# Design review: a nanobody against a Prevotellaceae DUF3887 protein

The starting design is a 123-residue nanobody (VHH) that the prediction cannot place on its target with any confidence. The target is a DUF3887 domain-containing protein from Prevotellaceae, and the sequence here may be a single domain of it.

Target: MIELKHKKYIIGIVLFSALFMGCGQDHQARSLIKDFVKSDMSIEDFDILQWSDIQSAHFVSDSIIQVMRQRAVECRQVKPSTKYHQRTDDLKFIHVKYVTHKDTVKQTFYLDDAMTGIVSFKTD

Starting design: QVQLVESGGGLVQAGGSLRLSCAASGSSVSKNSMGWYRQAPGKERELVAAIFPRGGTVYADSVKGRFTISRDNAKNTVYLQMNSLKPEDTAVYYCNFIQLRSSPPDDYDKEYWGKGTPVTVSS

All structures and effects on binding here are computed predictions, not measurements. Residues are numbered sequentially along each chain, not by an antibody scheme. Each design is built from the best one so far, the current lead, and compared with it.

## CDR3 and CDR2 along the target helix

The first edit is I98V in the binder's CDR3, where I98 has no assignable contacts because the starting pose is uncertain. Predicted affinity for the target improves, and this design becomes the current lead. V98 rests against target V67, in a helix. Valine keeps isoleucine's branched, nonpolar character with one carbon fewer, so it may let the two surfaces settle closer together.

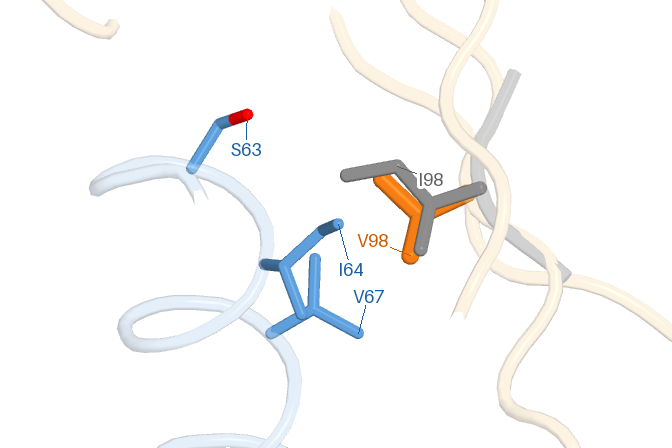
I98V is shown with the old side chain in gray, the new one in orange, and target S63, I64 and V67 in blue. Throughout, dashed lines are the polar contacts of just the one model drawn; the discussion ignores those that don't recur across predictions.

The next design pairs R54L in CDR2 with E111D in CDR3. Binder R54 lies against target E74 and shares a backbone hydrogen bond with it, while binder E111 hydrogen-bonds to target S61 and S63 and touches I64. The predicted effect on binding is favorable, and both edits are kept. The new residues retain those contacts, and binder V98 now also reaches target S63. A shorter acid may draw the helix closer, but the gain cannot be assigned to either edit alone.

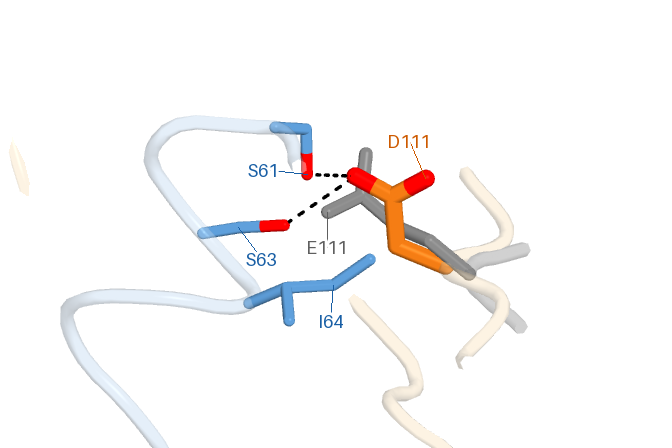
E111D is shown with target S61, S63 and I64.

V98T alters the binder valine that sits against target S63, I64 and V67. Against the current lead, this design ranks far lower for predicted binding, and V98 stays. No reliable pose remains. Threonine has nearly valine's shape but swaps a methyl for a hydroxyl, so the likely cost is burying a polar group against nonpolar side chains.

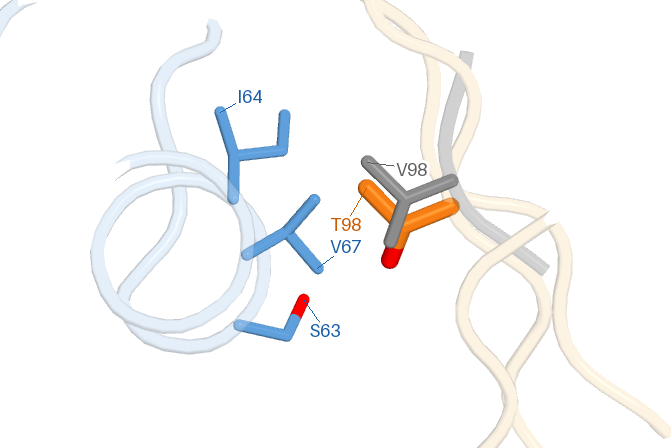
V98T is shown with target S63, I64 and V67.

## Around target V67, R71 and E74

S33D in CDR1 comes with A50S in CDR2. Binder S33 touches target V67, while binder A50 has no consistent partner. Computed affinity worsens, and neither edit is kept. D33 still touches target V67 and forms a salt bridge with R71, and binder S50 hydrogen-bonds to target Q70. However, binder G56 loses its backbone hydrogen bond to target E74. The added polar contacts may not repay the cost of shedding water and disturbing CDR2.

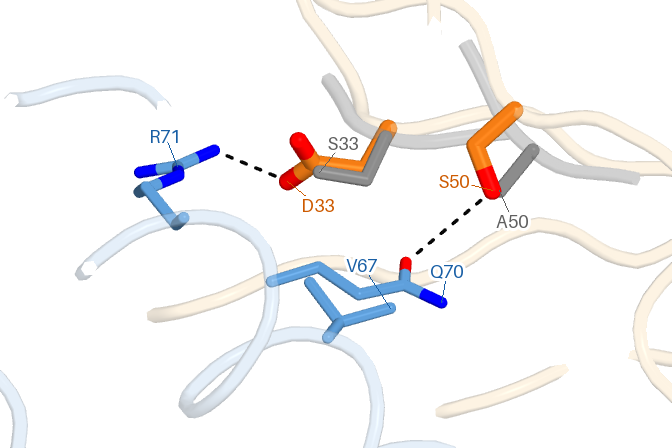
S33D and A50S are shown with target V67, Q70 and R71.

L54N replaces the binder leucine that meets target E74 through packing and a backbone hydrogen bond. The modelled effect on binding is detrimental, so L54 stays. N54 only grazes E74, and binder G56 also loses its backbone bond to that residue. Position 54 may therefore influence how the whole CDR2 turn meets the helix.

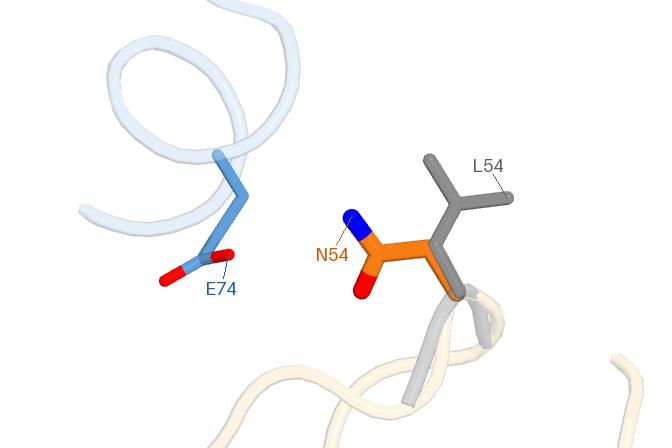
L54N is shown with target E74, with the old binder laid onto the new pose.

S33N puts a larger, neutral amide in place of the binder serine touching target V67. The design ranks below the current lead for predicted binding and is set aside. N33 contacts both target V67 and R71, so the contacts alone do not explain the decline. Crowding is one possibility.

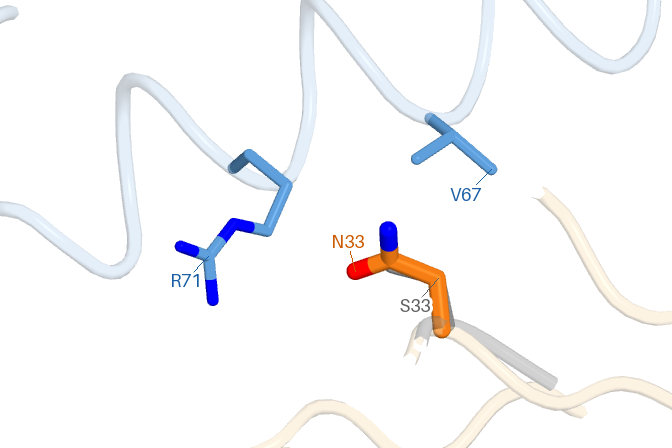
S33N is shown with target V67 and R71.

L100H changes a CDR3 leucine that lies against target V67 and M68. Predicted affinity worsens sharply, and L100 is retained. The binder can no longer be placed with confidence. Valine and methionine make a greasy surface, which probably suits leucine much better than a flat, polar ring that needs hydrogen-bond partners.

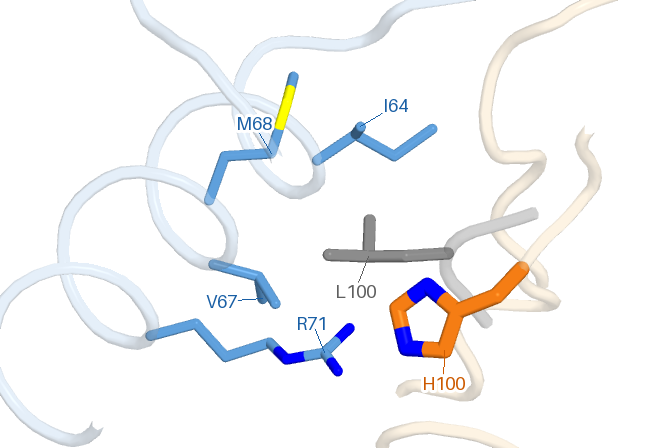
L100H is shown with target I64, V67, M68 and R71.

S33I replaces the binder serine beside target V67 with a branched hydrophobic residue. The expected effect on binding is strongly detrimental, and the edit is dropped. There is no dependable pose to inspect. Isoleucine would seem a natural partner for valine, so the result suggests that room at this position matters more than matching polarity.

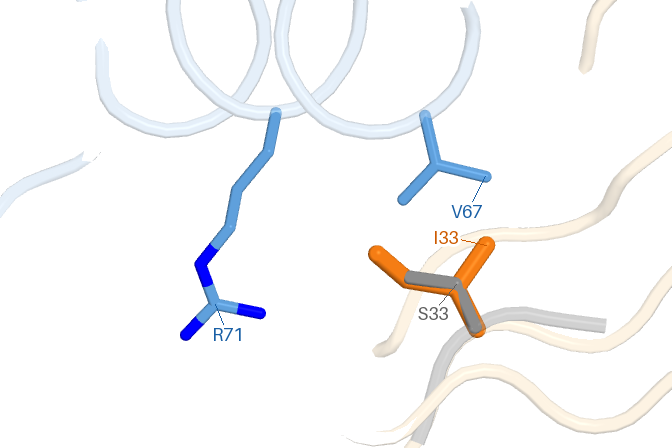
S33I is shown with target V67 and R71.

The next design combines S33L with R101F in CDR3. Binder S33 touches target V67, and binder R101 makes a backbone hydrogen bond with target K122, on a strand. The pair ranks far below the current lead for predicted binding, and neither edit is kept. The pose becomes uncertain. This fits a size limit at position 33, although losing the arginine could also be responsible.

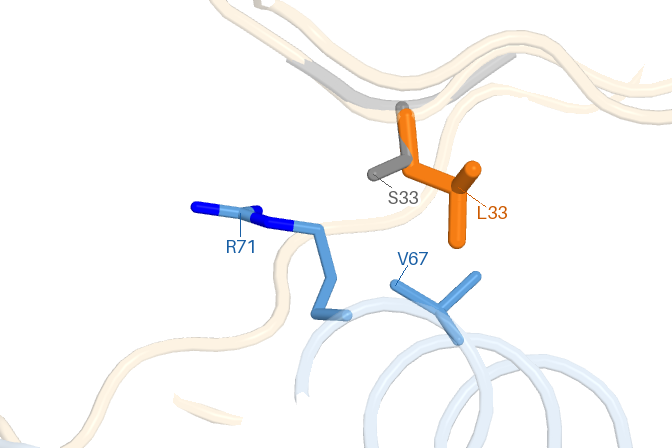
S33L is shown with target V67 and R71, with the variant laid onto the earlier design's pose.

L54F and D111Y introduce aromatic rings at opposite ends of the helix contact. Binder L54 has packing and a backbone bond with target E74, while binder D111 hydrogen-bonds to target S61 and S63 and touches I64. Computed affinity falls steeply, and the current lead stands. No trustworthy pose emerges. Tyrosine probably cannot reproduce a compact carboxylate's fit against the serines, but its effect is not separated from that of L54F.

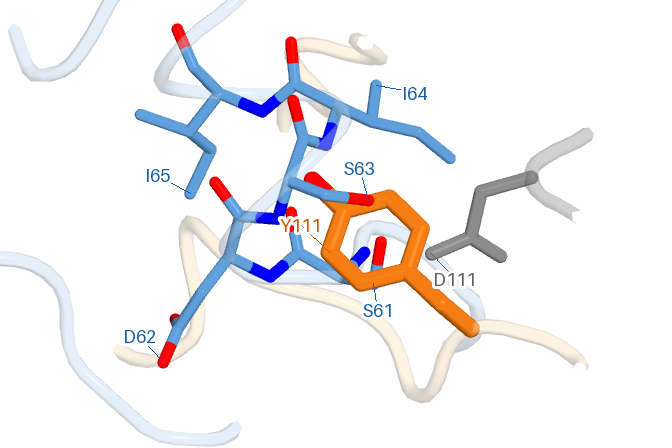
D111Y is shown with target S61 through I65, with the variant laid onto the earlier design's pose.

S33L is next paired with F52H in CDR2. Binder S33 touches target V67, and the binder's F52 ring lies across target Q70, R71 and E74. The predicted effect is severely detrimental, and both edits are discarded. The binder's placement is unresolved. Histidine offers less nonpolar surface to the carbon stems of those long side chains, though added bulk at position 33 might be enough to explain the loss.

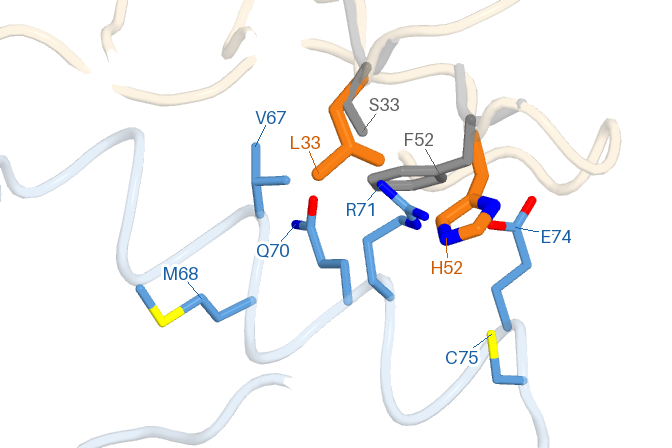
F52H and S33L are shown near target V67, Q70, R71 and E74, with the variant laid onto the earlier design's pose.

## CDR3 at the target strands and the start of the helix

S103Y enlarges a CDR3 serine that only brushes target H95. The design ranks higher for predicted binding and becomes the current lead. Y103 lies against target F93 and H95 and forms a backbone hydrogen bond with D124. Elsewhere, binder D109 gains a hydrogen bond to target Y110, while binder L100 loses contact with target V67. The ring likely helps by extending the interface onto strand residues that serine hardly reaches.

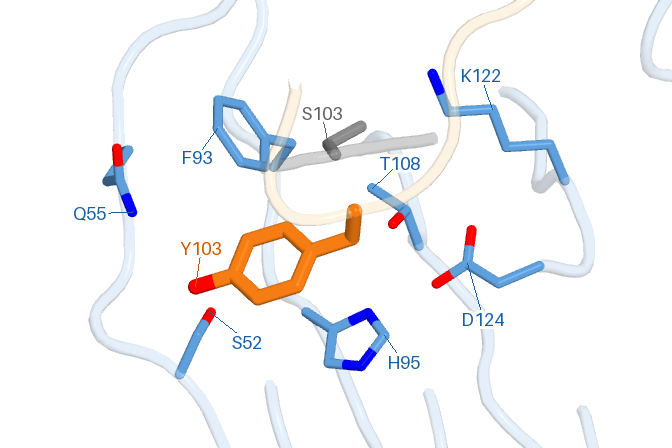
S103Y is shown with target residues including F93, H95, K122 and D124.

D111M replaces the binder aspartate that hydrogen-bonds to target S61 and S63 and touches I64. Modelled affinity worsens greatly, so D111 stays. The prediction no longer settles on a reliable pose. Methionine is longer and cannot match a carboxylate as a partner for serine hydroxyls, which suggests that these hydrogen bonds anchor the binder.

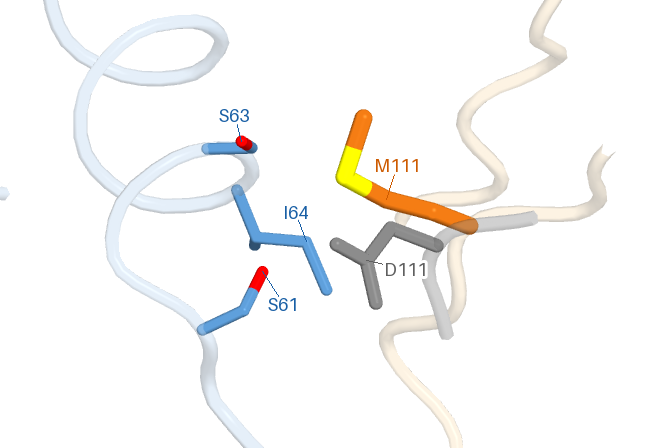
D111M is shown with target S61, S63 and I64.

Y103W changes the binder tyrosine that rests on target F93 and H95 and has a backbone bond to D124. The computed effect on binding is detrimental, and Y103 is kept. W103 loses that packing and only skims D124. Binder F52 and L100 gain contact with target V67, and binder S102 with target D124, but these do not compensate. The larger indole may not fit where the tyrosine ring does.

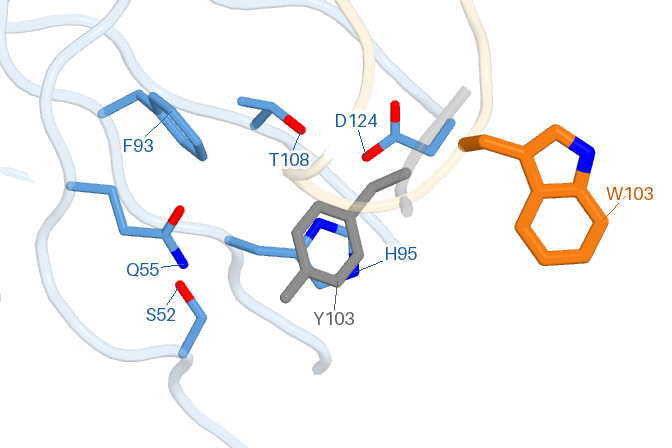
Y103W is shown with target residues including F93, H95, T108 and D124.

## CDR2 against target Q70, R71 and E74

F52R puts a positive charge in place of the binder ring spanning target Q70, R71 and E74. The design ranks below the current lead for predicted binding, and F52 stays. R52 touches only E74, without forming a salt bridge. Binder Y37 loses its hydrogen bond to target Q66, binder P53 its contact with target R71, and binder G56 its backbone bond to target E74. The ring's broad face probably helps seat these other residues as well.

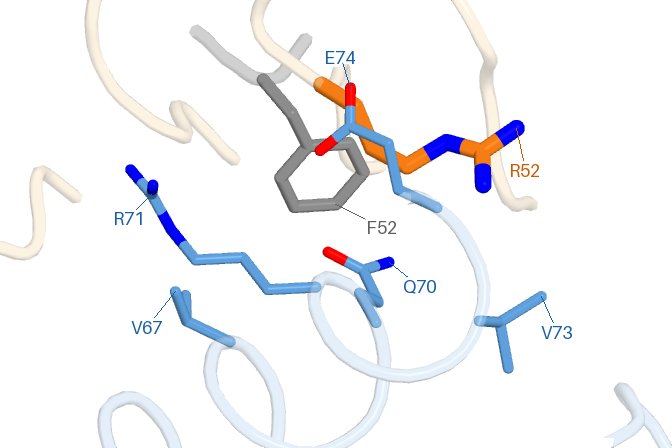
F52R is shown with target V67, Q70, R71, V73 and E74.

G56S in CDR2 comes with D106P in CDR3. Binder G56 has a backbone hydrogen bond to target E74, and binder D106 makes no lasting target contact. Predicted affinity improves, and both edits enter the current lead. S56 keeps the backbone bond and adds further hydrogen bonding and packing with E74, while P106 has no regular partner.

The fit also shifts elsewhere. Binder F52 and L100 gain contact with target V67, and binder Y37 trades its hydrogen bond with target Q66 for packing against S63. Binder F52 leaves target E74, and binder Y103 leaves target H95. The serine offers the more visible explanation, but proline may stiffen CDR3, and neither edit is tested alone.

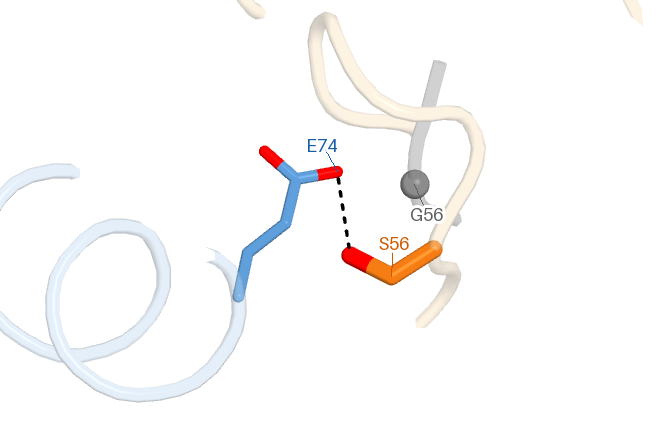
G56S is shown with target E74.

P53K and V58I both fall in CDR2, where P53 touches target R71 and V58 touches target Q70. Their predicted effect on binding is detrimental, and neither is kept. K53 still contacts target R71 but brings a like charge close to it. Binder I58 meets target Q66 instead of Q70, and binder F52 loses contact with target R71. Repulsion is a plausible cause, though the loss of proline's rigidity or the extra bulk at position 58 may contribute.

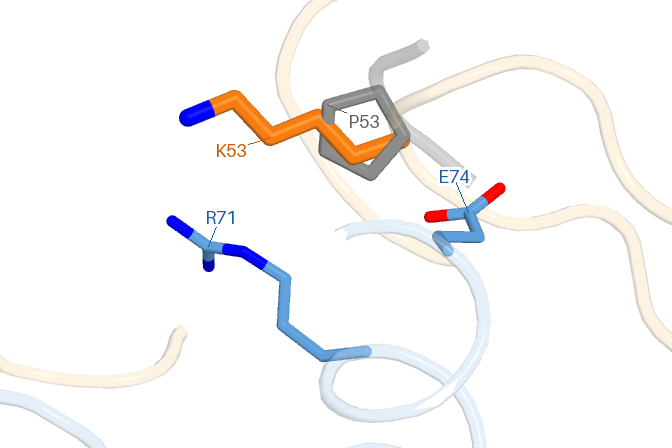
P53K is shown with target R71 and E74.

## The whole interface

The best design overall is the one produced by G56S and D106P, which also carries R54L, I98V, S103Y and E111D. It ranks far above the starting design for predicted binding, and its interface is modelled with confidence.

Final design: QVQLVESGGGLVQAGGSLRLSCAASGSSVSKNSMGWYRQAPGKERELVAAIFPLGSTVYADSVKGRFTISRDNAKNTVYLQMNSLKPEDTAVYYCNFVQLRSYPPPDYDKDYWGKGTPVTVSS

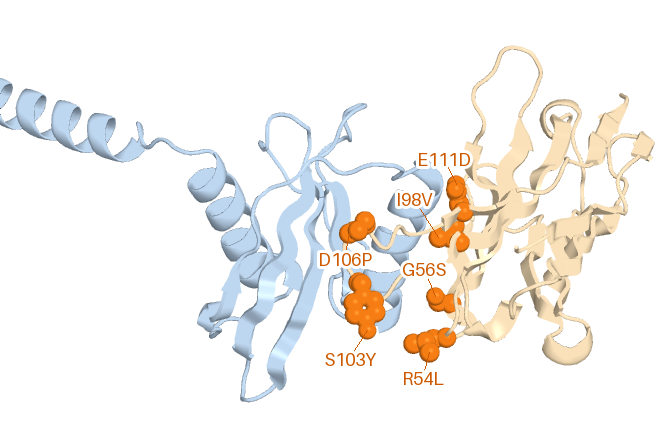
The final complex is shown with the target in pale blue, the binder in pale orange, and side chains that differ from the start as orange spheres.

The predictions favor a binder that covers the target helix from S63 to E74 with a nonpolar center and hydrogen bonds at both ends. In the center, binder V98 and L100 cover target I64, V67 and M68. Both positions favor aliphatic side chains, with valine preferred to isoleucine at 98. Binder position 52 favors phenylalanine across target V67, Q70 and R71, and position 33 favors its small serine.

At the start of the helix, the predictions favor an acid at binder position 111, here aspartate, facing target S61 and S63. At the other end, they favor a CDR2 turn in which L54, G55 and S56 hold target E74 through backbone hydrogen bonds, with the serine adding further contact.

Beyond the helix, binder P104 and P105 rest on target T108 and F93, binder Y108 covers target H58 and F59, and binder D109 forms a salt bridge with target K122. Tyrosine is favored over serine and tryptophan at binder position 103. In the final model it joins binder R101 in backbone bonding to target K122, so its earlier ring packing may not be the whole explanation.

The predictions argue against polar residues at binder positions 98 and 100, larger side chains at 33, hydrophobic replacements at 111, arginine at 52 and asparagine at 54. With less certainty, they also discourage positive charge beside target R71. An added salt bridge or hydrogen bond does not by itself raise predicted affinity, and is best weighed against the contacts lost around it.